# A helical minibinder against a Bacteriovoracales host attachment protein

The starting design is an 81-residue minibinder that lays its second helix across the strands and C-terminal end of its target, a host attachment protein from Bacteriovoracales.

Starting design: DEEEDDLFEEFYRYVRRESRRMEQLGPDSENSIELTRREFLLSSFAFAFEKLREAKRDGASSDTLRFYRRRLRRLRRALLA

Target, possibly one domain of the protein: MHRSWVVVASKSNARIYERKKRNTLKLIKSLENPRIKLKEGEVNSDRHGSMANSSAHGYQSFTPKKTNKQHREELFAKEINQFLNQNHDKHNFDELVIVAENSFLGVIRNNLNSKLNKQVSNYLNKDLGNLPDSEIEKIMAA

Predicted starting complex, target first:
Amino acid sequence: MHRSWVVVASKSNARIYERKKRNTLKLIKSLENPRIKLKEGEVNSDRHGSMANSSAHGYQSFTPKKTNKQHREELFAKEINQFLNQNHDKHNFDELVIVAENSFLGVIRNNLNSKLNKQVSNYLNKDLGNLPDSEIEKIMAA
Amino acid sequence: DEEEDDLFEEFYRYVRRESRRMEQLGPDSENSIELTRREFLLSSFAFAFEKLREAKRDGASSDTLRFYRRRLRRLRRALLA
Repeated sequence: MHRSWVVVASKSNARIYERKKRNTLKLIKSLENPRIKLKEGEVNSDRHGSMANSSAHGYQSFTPKKTNKQHREELFAKEINQFLNQNHDKHNFDELVIVAENSFLGVIRNNLNSKLNKQVSNYLNKDLGNLPDSEIEKIMAA
Repeated sequence: DEEEDDLFEEFYRYVRRESRRMEQLGPDSENSIELTRREFLLSSFAFAFEKLREAKRDGASSDTLRFYRRRLRRLRRALLA
């Protein structure tokens, strides 16, 4: 039986659905980026640069390090991909549709392994993360 | 089925033109459920056609080709409705 999963992701959350008969979606998993509030971003700033070392790499000249924002986005994309890998290994889906706005879609794609990438039947460059499940269903259940 | 695949290729060219036109629309059009659904259907058709071409080139099974042709038929019908 062909099972199709739809991932609707943003930098802050992801909802993963299975497409069912009669043009419906069933929510399989909801993930949130474990980002701490921006006021606690002061703490992150202290830990990542301003407190310990104002030139984080000292005298060494090399490629710039990732920003804290980019790192959090990559960690979240890896969490999404880990969930997808685990369920692919269990044979829970045969096809994958991924929806996200352009910059985060790129991060997700960069973190997909080759076996998951082969399962992707569509990428949609849209930010649908704020739509209720019923509206996602109207768009994606076809 | 060569004839049907040629019709899908012609429709694919329409799909690609329409997708480019929709990408040029302003943010207000991106908020429409109906327009977003249309973009998804267009993208889905394009992807399925590209997969059919890959499958034919790679000598995939007749079941695989039938799967993509069936999907293309359904997507074209949805886009023409």

At one end of binder helix 2, Ile33, Thr36 and Arg37 gather around target Ile139. In the middle, Phe40 rests against target Val97, Asn122, Leu124 and Met140. Helix 3 adds Phe67 and Arg71, which reach target His2 and Glu95.

All structures and binding effects here are a prediction model's estimates, not measurements. Each candidate is made from the best design so far, the baseline, and its mutations are kept only if it ranks higher.

## Along helix 2

The first candidate combines Thr36Leu and Phe47Tyr. Binder Thr36 touches target Lys126 and Ile139, and Phe47 touches target Ser121. The ranking is essentially unchanged. Both new side chains keep the same partners, so the added bulk and hydroxyl seem to find nothing new.

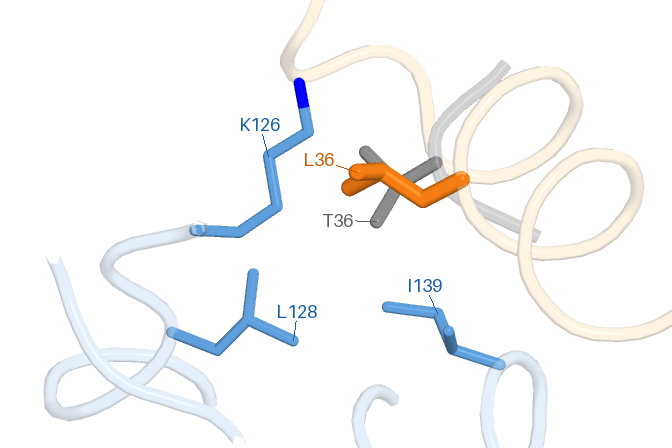
Thr36Leu, with the old side chain gray, the new one orange, and target Lys126, Leu128 and Ile139 blue. The close-ups each come from a single predicted structure, whose polar contacts are dashed; the text counts only contacts that most of the models share.

Arg37Asn shortens a side chain that hydrogen-bonds to the backbone of target Lys138 and leans on Ile139. The mutation is predicted to weaken binding greatly. The model cannot place the binder reliably, leaving no contacts to explain why asparagine fares poorly in this sequence.

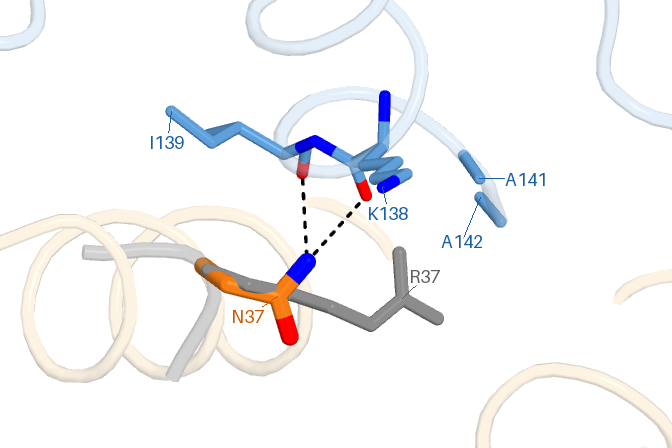
Arg37Asn beside target Lys138, Ile139, Ala141 and Ala142.

## The helix 3 flank

Phe67Gly and Arg71Leu replace the ring against target His2 and an arginine that pairs with target Glu95 near the like-charged Arg19. The candidate ranks lower. Neither new residue holds a steady contact, suggesting that the lost packing, the lost salt bridge or both outweigh any relief from repulsion. Glycine may also loosen the helix.

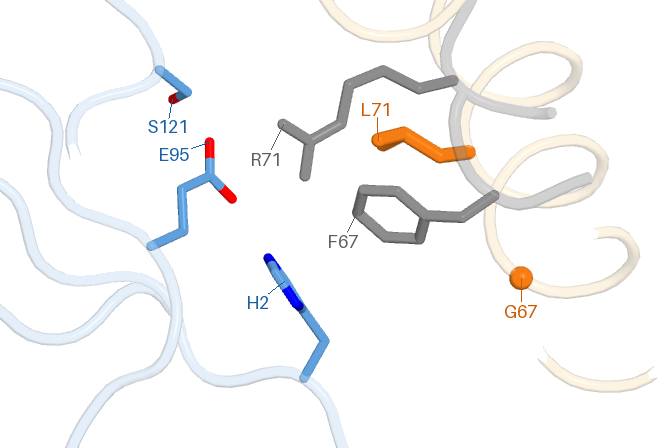
Phe67Gly and Arg71Leu with target His2, Glu95 and Ser121.

## Around target Ile139

Thr36Ile alters the threonine against target Lys126 and Ile139, while Ser43Gly removes a hydroxyl bonded to target Asn122. The pair is predicted to stabilize the complex and enters the baseline. Ile36 additionally reaches target Leu128, Gly43 only grazes the target, and the backbone of binder Phe40 now bonds to Asn122. Better hydrophobic packing or a closer approach of the helix could be responsible.

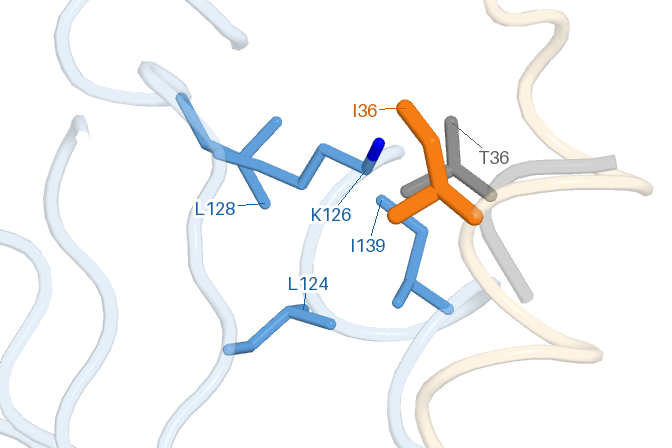
Thr36Ile among target Leu124, Lys126, Leu128 and Ile139.

Asn31Met, Arg37Tyr and Arg71Asn come together. Binder Asn31, in a loop, hydrogen-bonds to target Lys126, Arg37 bonds to the target backbone at Lys138 and Ala141, and Arg71 pairs with target Glu95. The modelled interaction gets much weaker, with no dependable binding geometry. Losing these polar links together is a plausible cause.

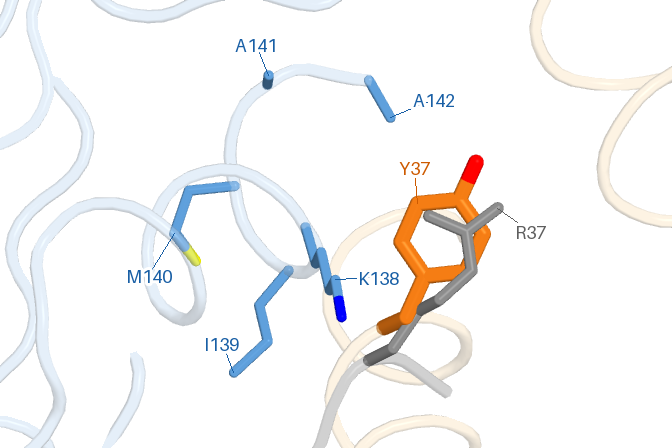
Arg37Tyr alongside target Lys138 through Ala142.

Arg37Asn is now made alongside Ile36 and Gly43, where the arginine touches target Ile139 and bonds to the Lys138 and Ala141 backbone. It is predicted to strengthen binding and is kept. Asn37 preserves those contacts and adds a bond to the Ile139 backbone, while binder Arg71 no longer sits close to target Arg19. The same mutation ranks far lower in the starting design, so the short amide probably depends on how the changes at 36 and 43 seat the helix.

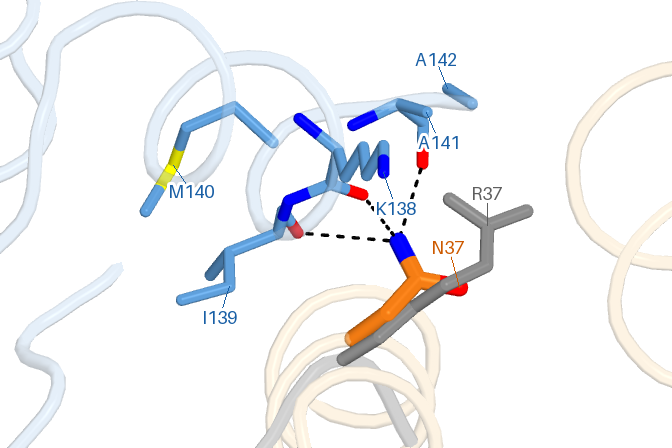
Arg37Asn alongside target Lys138 through Ala142.

## The target's strands and their edges

Phe40Ile, Ser44Asp and Phe47Ile alter the middle of helix 2. Phe40 contacts target Val97, Asn122 and Met140, Ser44 bonds to Asn122, and Phe47 lies against target Val120 and Ser121. By the model, this candidate is far less likely to bind, and its placement is uncertain. Lost aromatic surface or a partly buried aspartate charge could be to blame.

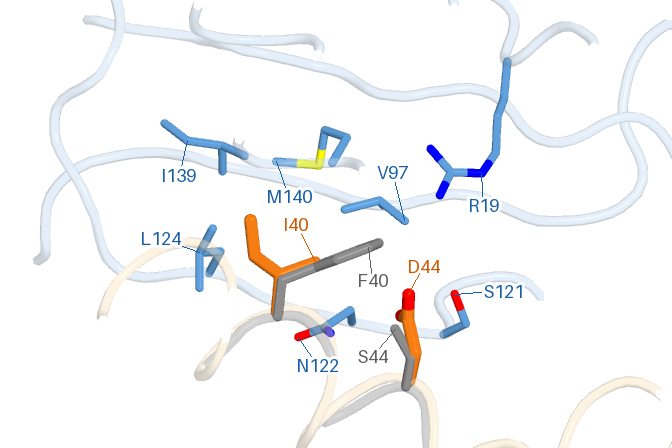
Phe40Ile and Ser44Asp, laid onto the baseline's pose, near target Val97, Asn122, Leu124 and Met140.

Arg71Lys changes a residue that hydrogen-bonds to target His2 and forms a salt bridge with Glu95. Predicted binding holds level, so the baseline stays. Lysine retains only the salt bridge, which suggests that the His2 bond is dispensable.

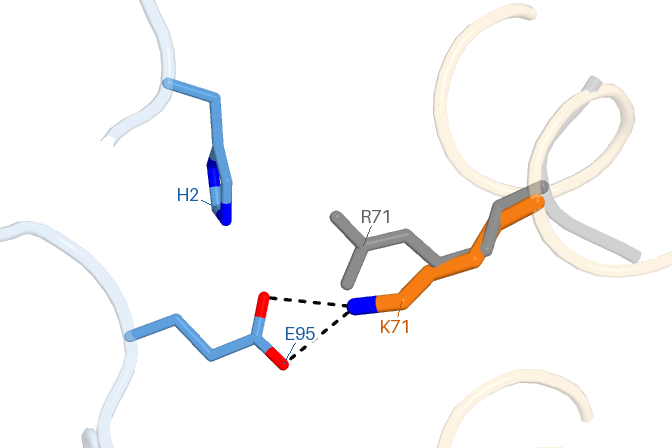
Arg71Lys with target His2 and Glu95.

Next, Arg71Lys, at the same His2 and Glu95 contact, is paired with Arg21Lys, a helix 1 position with no steady target partner. The ranking again hardly moves. Lys71 pairs with target Glu95 and Lys21 stays out of the interface, consistent with two mild, charge-preserving swaps.

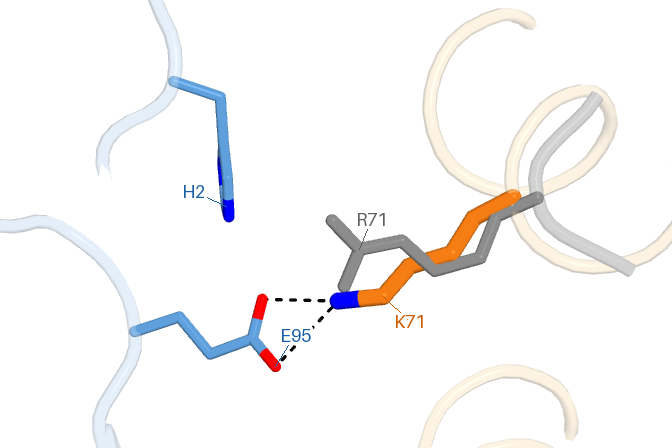
Target His2 and Glu95 beside the Arg71Lys mutation.

Phe40Val, Gly43Ser and Phe67Asn change the ring over target Val97, Asn122 and Met140, the glycine skimming Ser121 and Asn122, and the ring against His2. The candidate ranks far lower. Val40 touches only target Leu124 and Met140, Asn67 has no lasting partner, and binder Asn37 loses its bond to Ala141. Ser43 regains its hydrogen bond to Asn122, apparently too little to offset the lost packing.

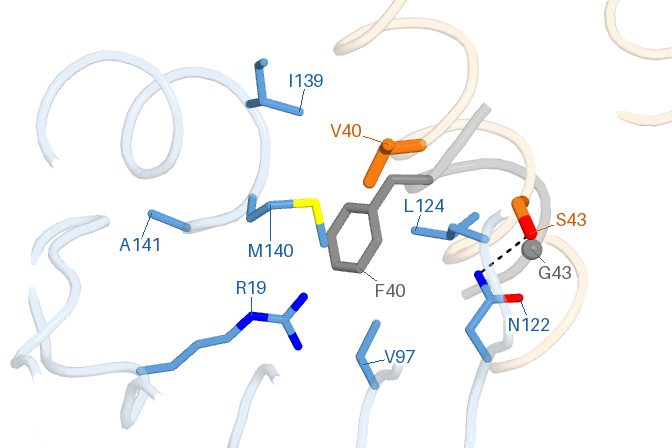
Phe40Val and Gly43Ser facing target Val97, Asn122, Leu124 and Met140.

Phe45Tyr and Phe47Met are tried with Arg71Lys. Binder Phe45 has no steady contact, Phe47 touches target Val120 and Ser121, and Arg71 engages target His2 and Glu95. The modelled interaction gets stronger, and all three carry forward. Met47 lies against Ser121 and Asn122, Lys71 keeps the salt bridge, and Tyr45 remains off the interface. Binder Lys51 gains hydrogen bonds to the target backbone at Lys118 and Val120. Flexible methionine may let this end of the helix settle, though its contribution is not isolated.

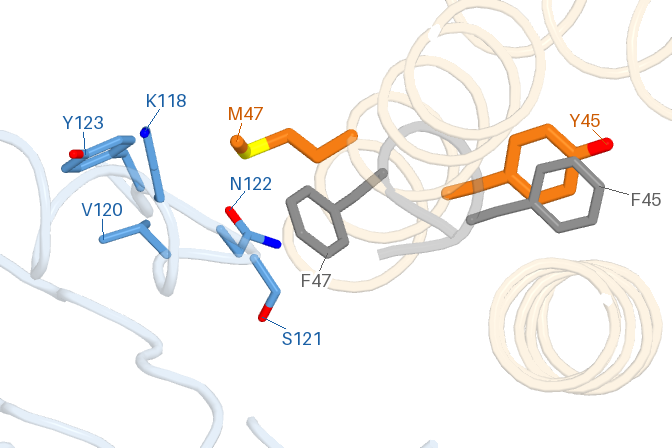
Phe47Met and Phe45Tyr with target Lys118, Val120, Ser121 and Asn122.

## Helix 1 and the binding face

Leu7Ile changes a helix 1 residue that makes no regular contact with the target. The candidate ranks about level with the baseline. Ile7 makes none either, and presumably serves the fold much as leucine does.

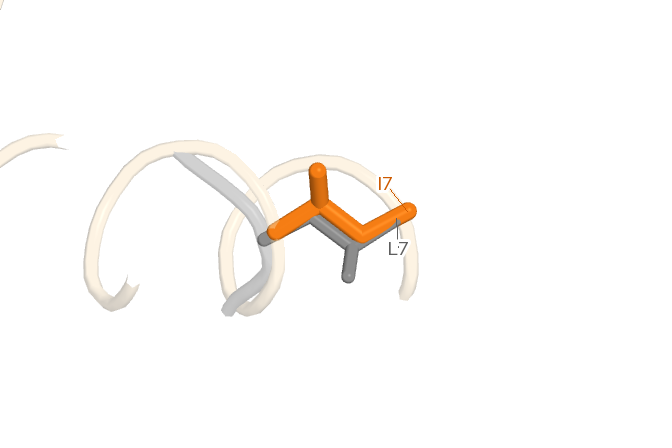
Leu7Ile, with no target residue near enough to draw.

Phe40Val, on its own, replaces the ring spanning target Val97, Asn122, Leu124 and Met140. It is predicted to destabilize the complex severely, and no reliable arrangement emerges. This isolates position 40: valine is probably too small to cover the largely hydrophobic patch, and it is also less suited to a helix.

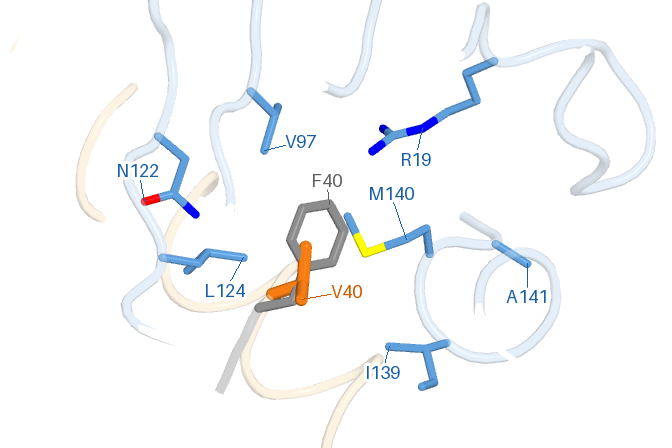
Phe40Val opposite target Val97, Asn122, Leu124 and Met140.

Ser19Ala, off the interface in helix 1, accompanies Ile33Val, which trims a side chain touching target Glu135, Lys138 and Ile139. Predicted binding is about the same, and neither is kept. Val33 loses only Glu135, so that contact seems to matter little.

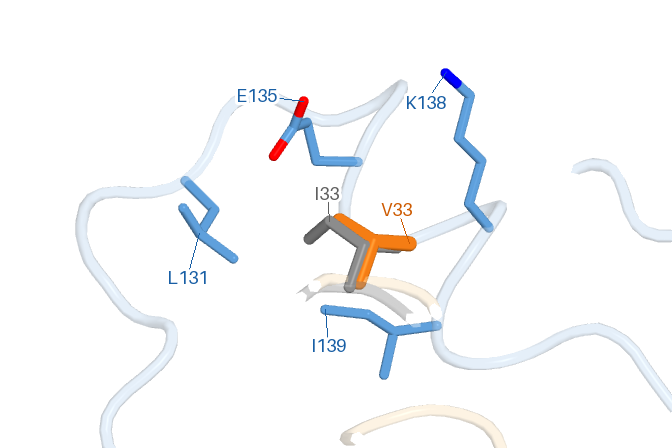
Ile33Val near target Leu131, Glu135, Lys138 and Ile139.

Ile33Val, Ile36Met and Asn37Arg all change neighbours of target Ile139. Ile33 also touches target Glu135 and Lys138, Ile36 reaches Lys126 and Leu128, and Asn37 bonds to the target backbone. The modelled interaction becomes far weaker. Val33 retains only Lys138, Met36 misses Leu128, Arg37 makes no backbone bonds, and binder Phe67 leaves His2. Since Val33 is tolerated in the previous candidate, positions 36 and 37 are the likelier causes.

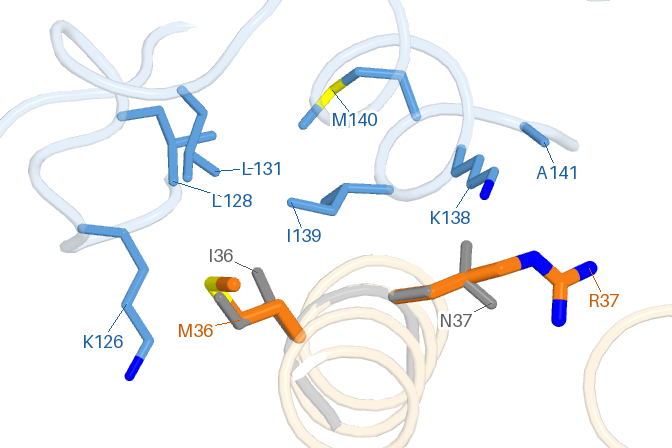
Asn37Arg and Ile36Met with target Lys126, Leu128, Lys138, Ile139 and Ala141.

Phe40Ile, Lys51Ser and Phe67Ser replace the central ring on the target's Val97 patch, the lysine bonded to target Lys118 and Val120, and the ring on His2. The model finds binding much less likely and gives no trustworthy placement. This fits a need for bulk at position 40, although any of the three could contribute.

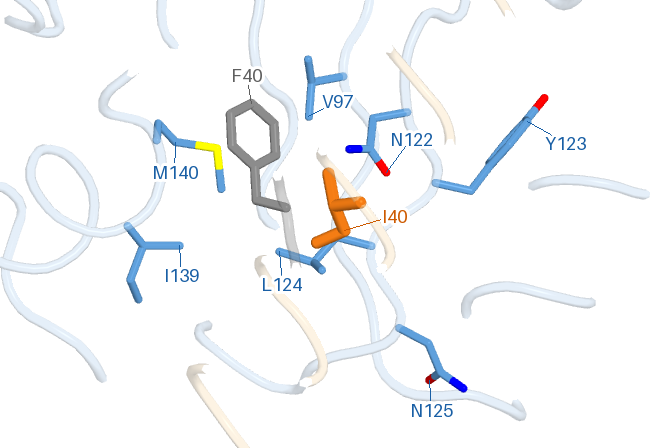
Phe40Ile, superimposed on the baseline's pose, with target Val97, Asn122, Leu124 and Met140.

Ile36Val, Leu41Phe and Lys71Arg follow. Ile36 touches target Lys126, Leu128 and Ile139, Leu41 touches target Ala142, and Lys71 pairs with target Glu95. Predicted binding weakens sharply. Phe41 adds Ala141, but Val36 loses Leu128 and Arg71 trades its salt bridge for contact with Ser121. Binder Lys51 switches from Lys118 to Asn117, and binder Arg74 replaces Phe67 at His2. Such scattered changes suggest that the whole binder shifts.

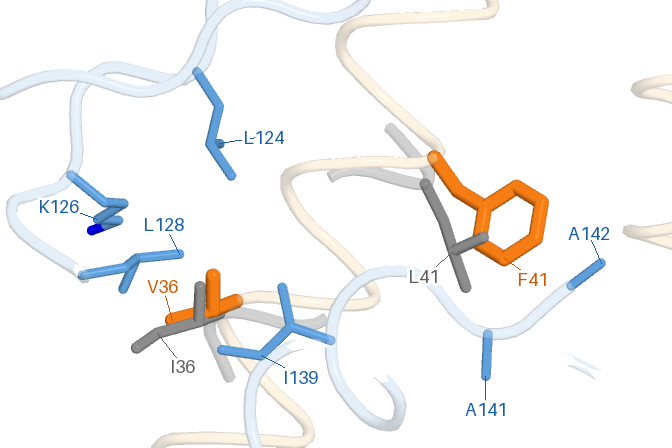
Ile36Val and Leu41Phe among target Lys126, Leu128, Ile139, Ala141 and Ala142.

Glu39Asp and Phe40Val shorten a glutamate that touches target Leu124 and pairs with Lys126, along with the neighbouring ring on the Val97 patch. The candidate ranks far lower and cannot be positioned with confidence. Phe40Val alone does the same, so the effect of Asp39 remains unknown.

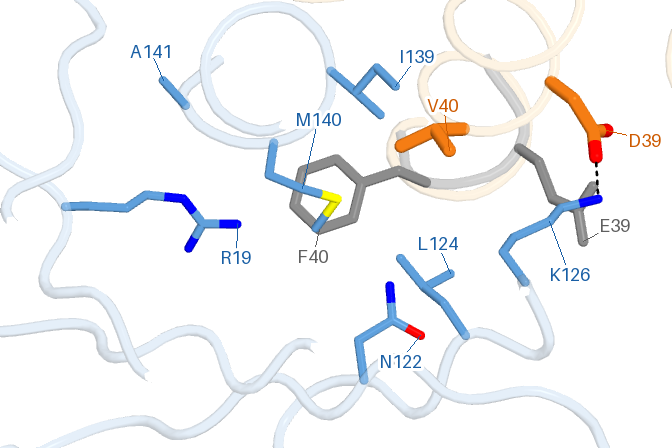
Phe40Val and Glu39Asp near target Asn122, Leu124, Lys126 and Met140.

## The whole interface

The best design carries Thr36Ile, Arg37Asn, Ser43Gly, Phe45Tyr, Phe47Met and Arg71Lys. It ranks far above the start, and its interface is predicted with confidence.

Final design: DEEEDDLFEEFYRYVRRESRRMEQLGPDSENSIELINREFLLGSYAMAFEKLREAKRDGASSDTLRFYRRKLRRLRRALLA

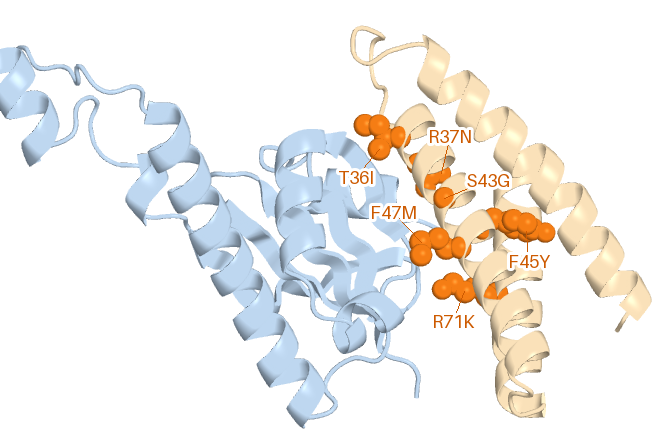
The final complex, with the target pale blue, the binder pale orange, and side chains that differ from the start as orange spheres.

The predictions favor a large aromatic anchor, binder Phe40, over target Val97, Leu124 and Met140. Nearby, they favor a hydrophobic residue at 36 shaped to reach target Leu128, which only isoleucine does among those tried. With Ile36 and a tiny Gly43 in place, they prefer a short amide at 37 to hydrogen-bond to the target's C-terminal backbone.

Farther along, the best-ranked arrangement puts a small polar Ser44 and a flexible Met47 at target Asn122, with Lys51 reaching the target backbone, although their separate contributions are untested. On helix 3, it keeps a ring at 67 against target His2 and a positive charge at 71 for target Glu95.

Conservative changes in helix 1 and at position 33 make little predicted difference. The model argues against shrinking Phe40, stripping both helix 3 contacts, and assuming that a mutation keeps its effect once its neighbours change.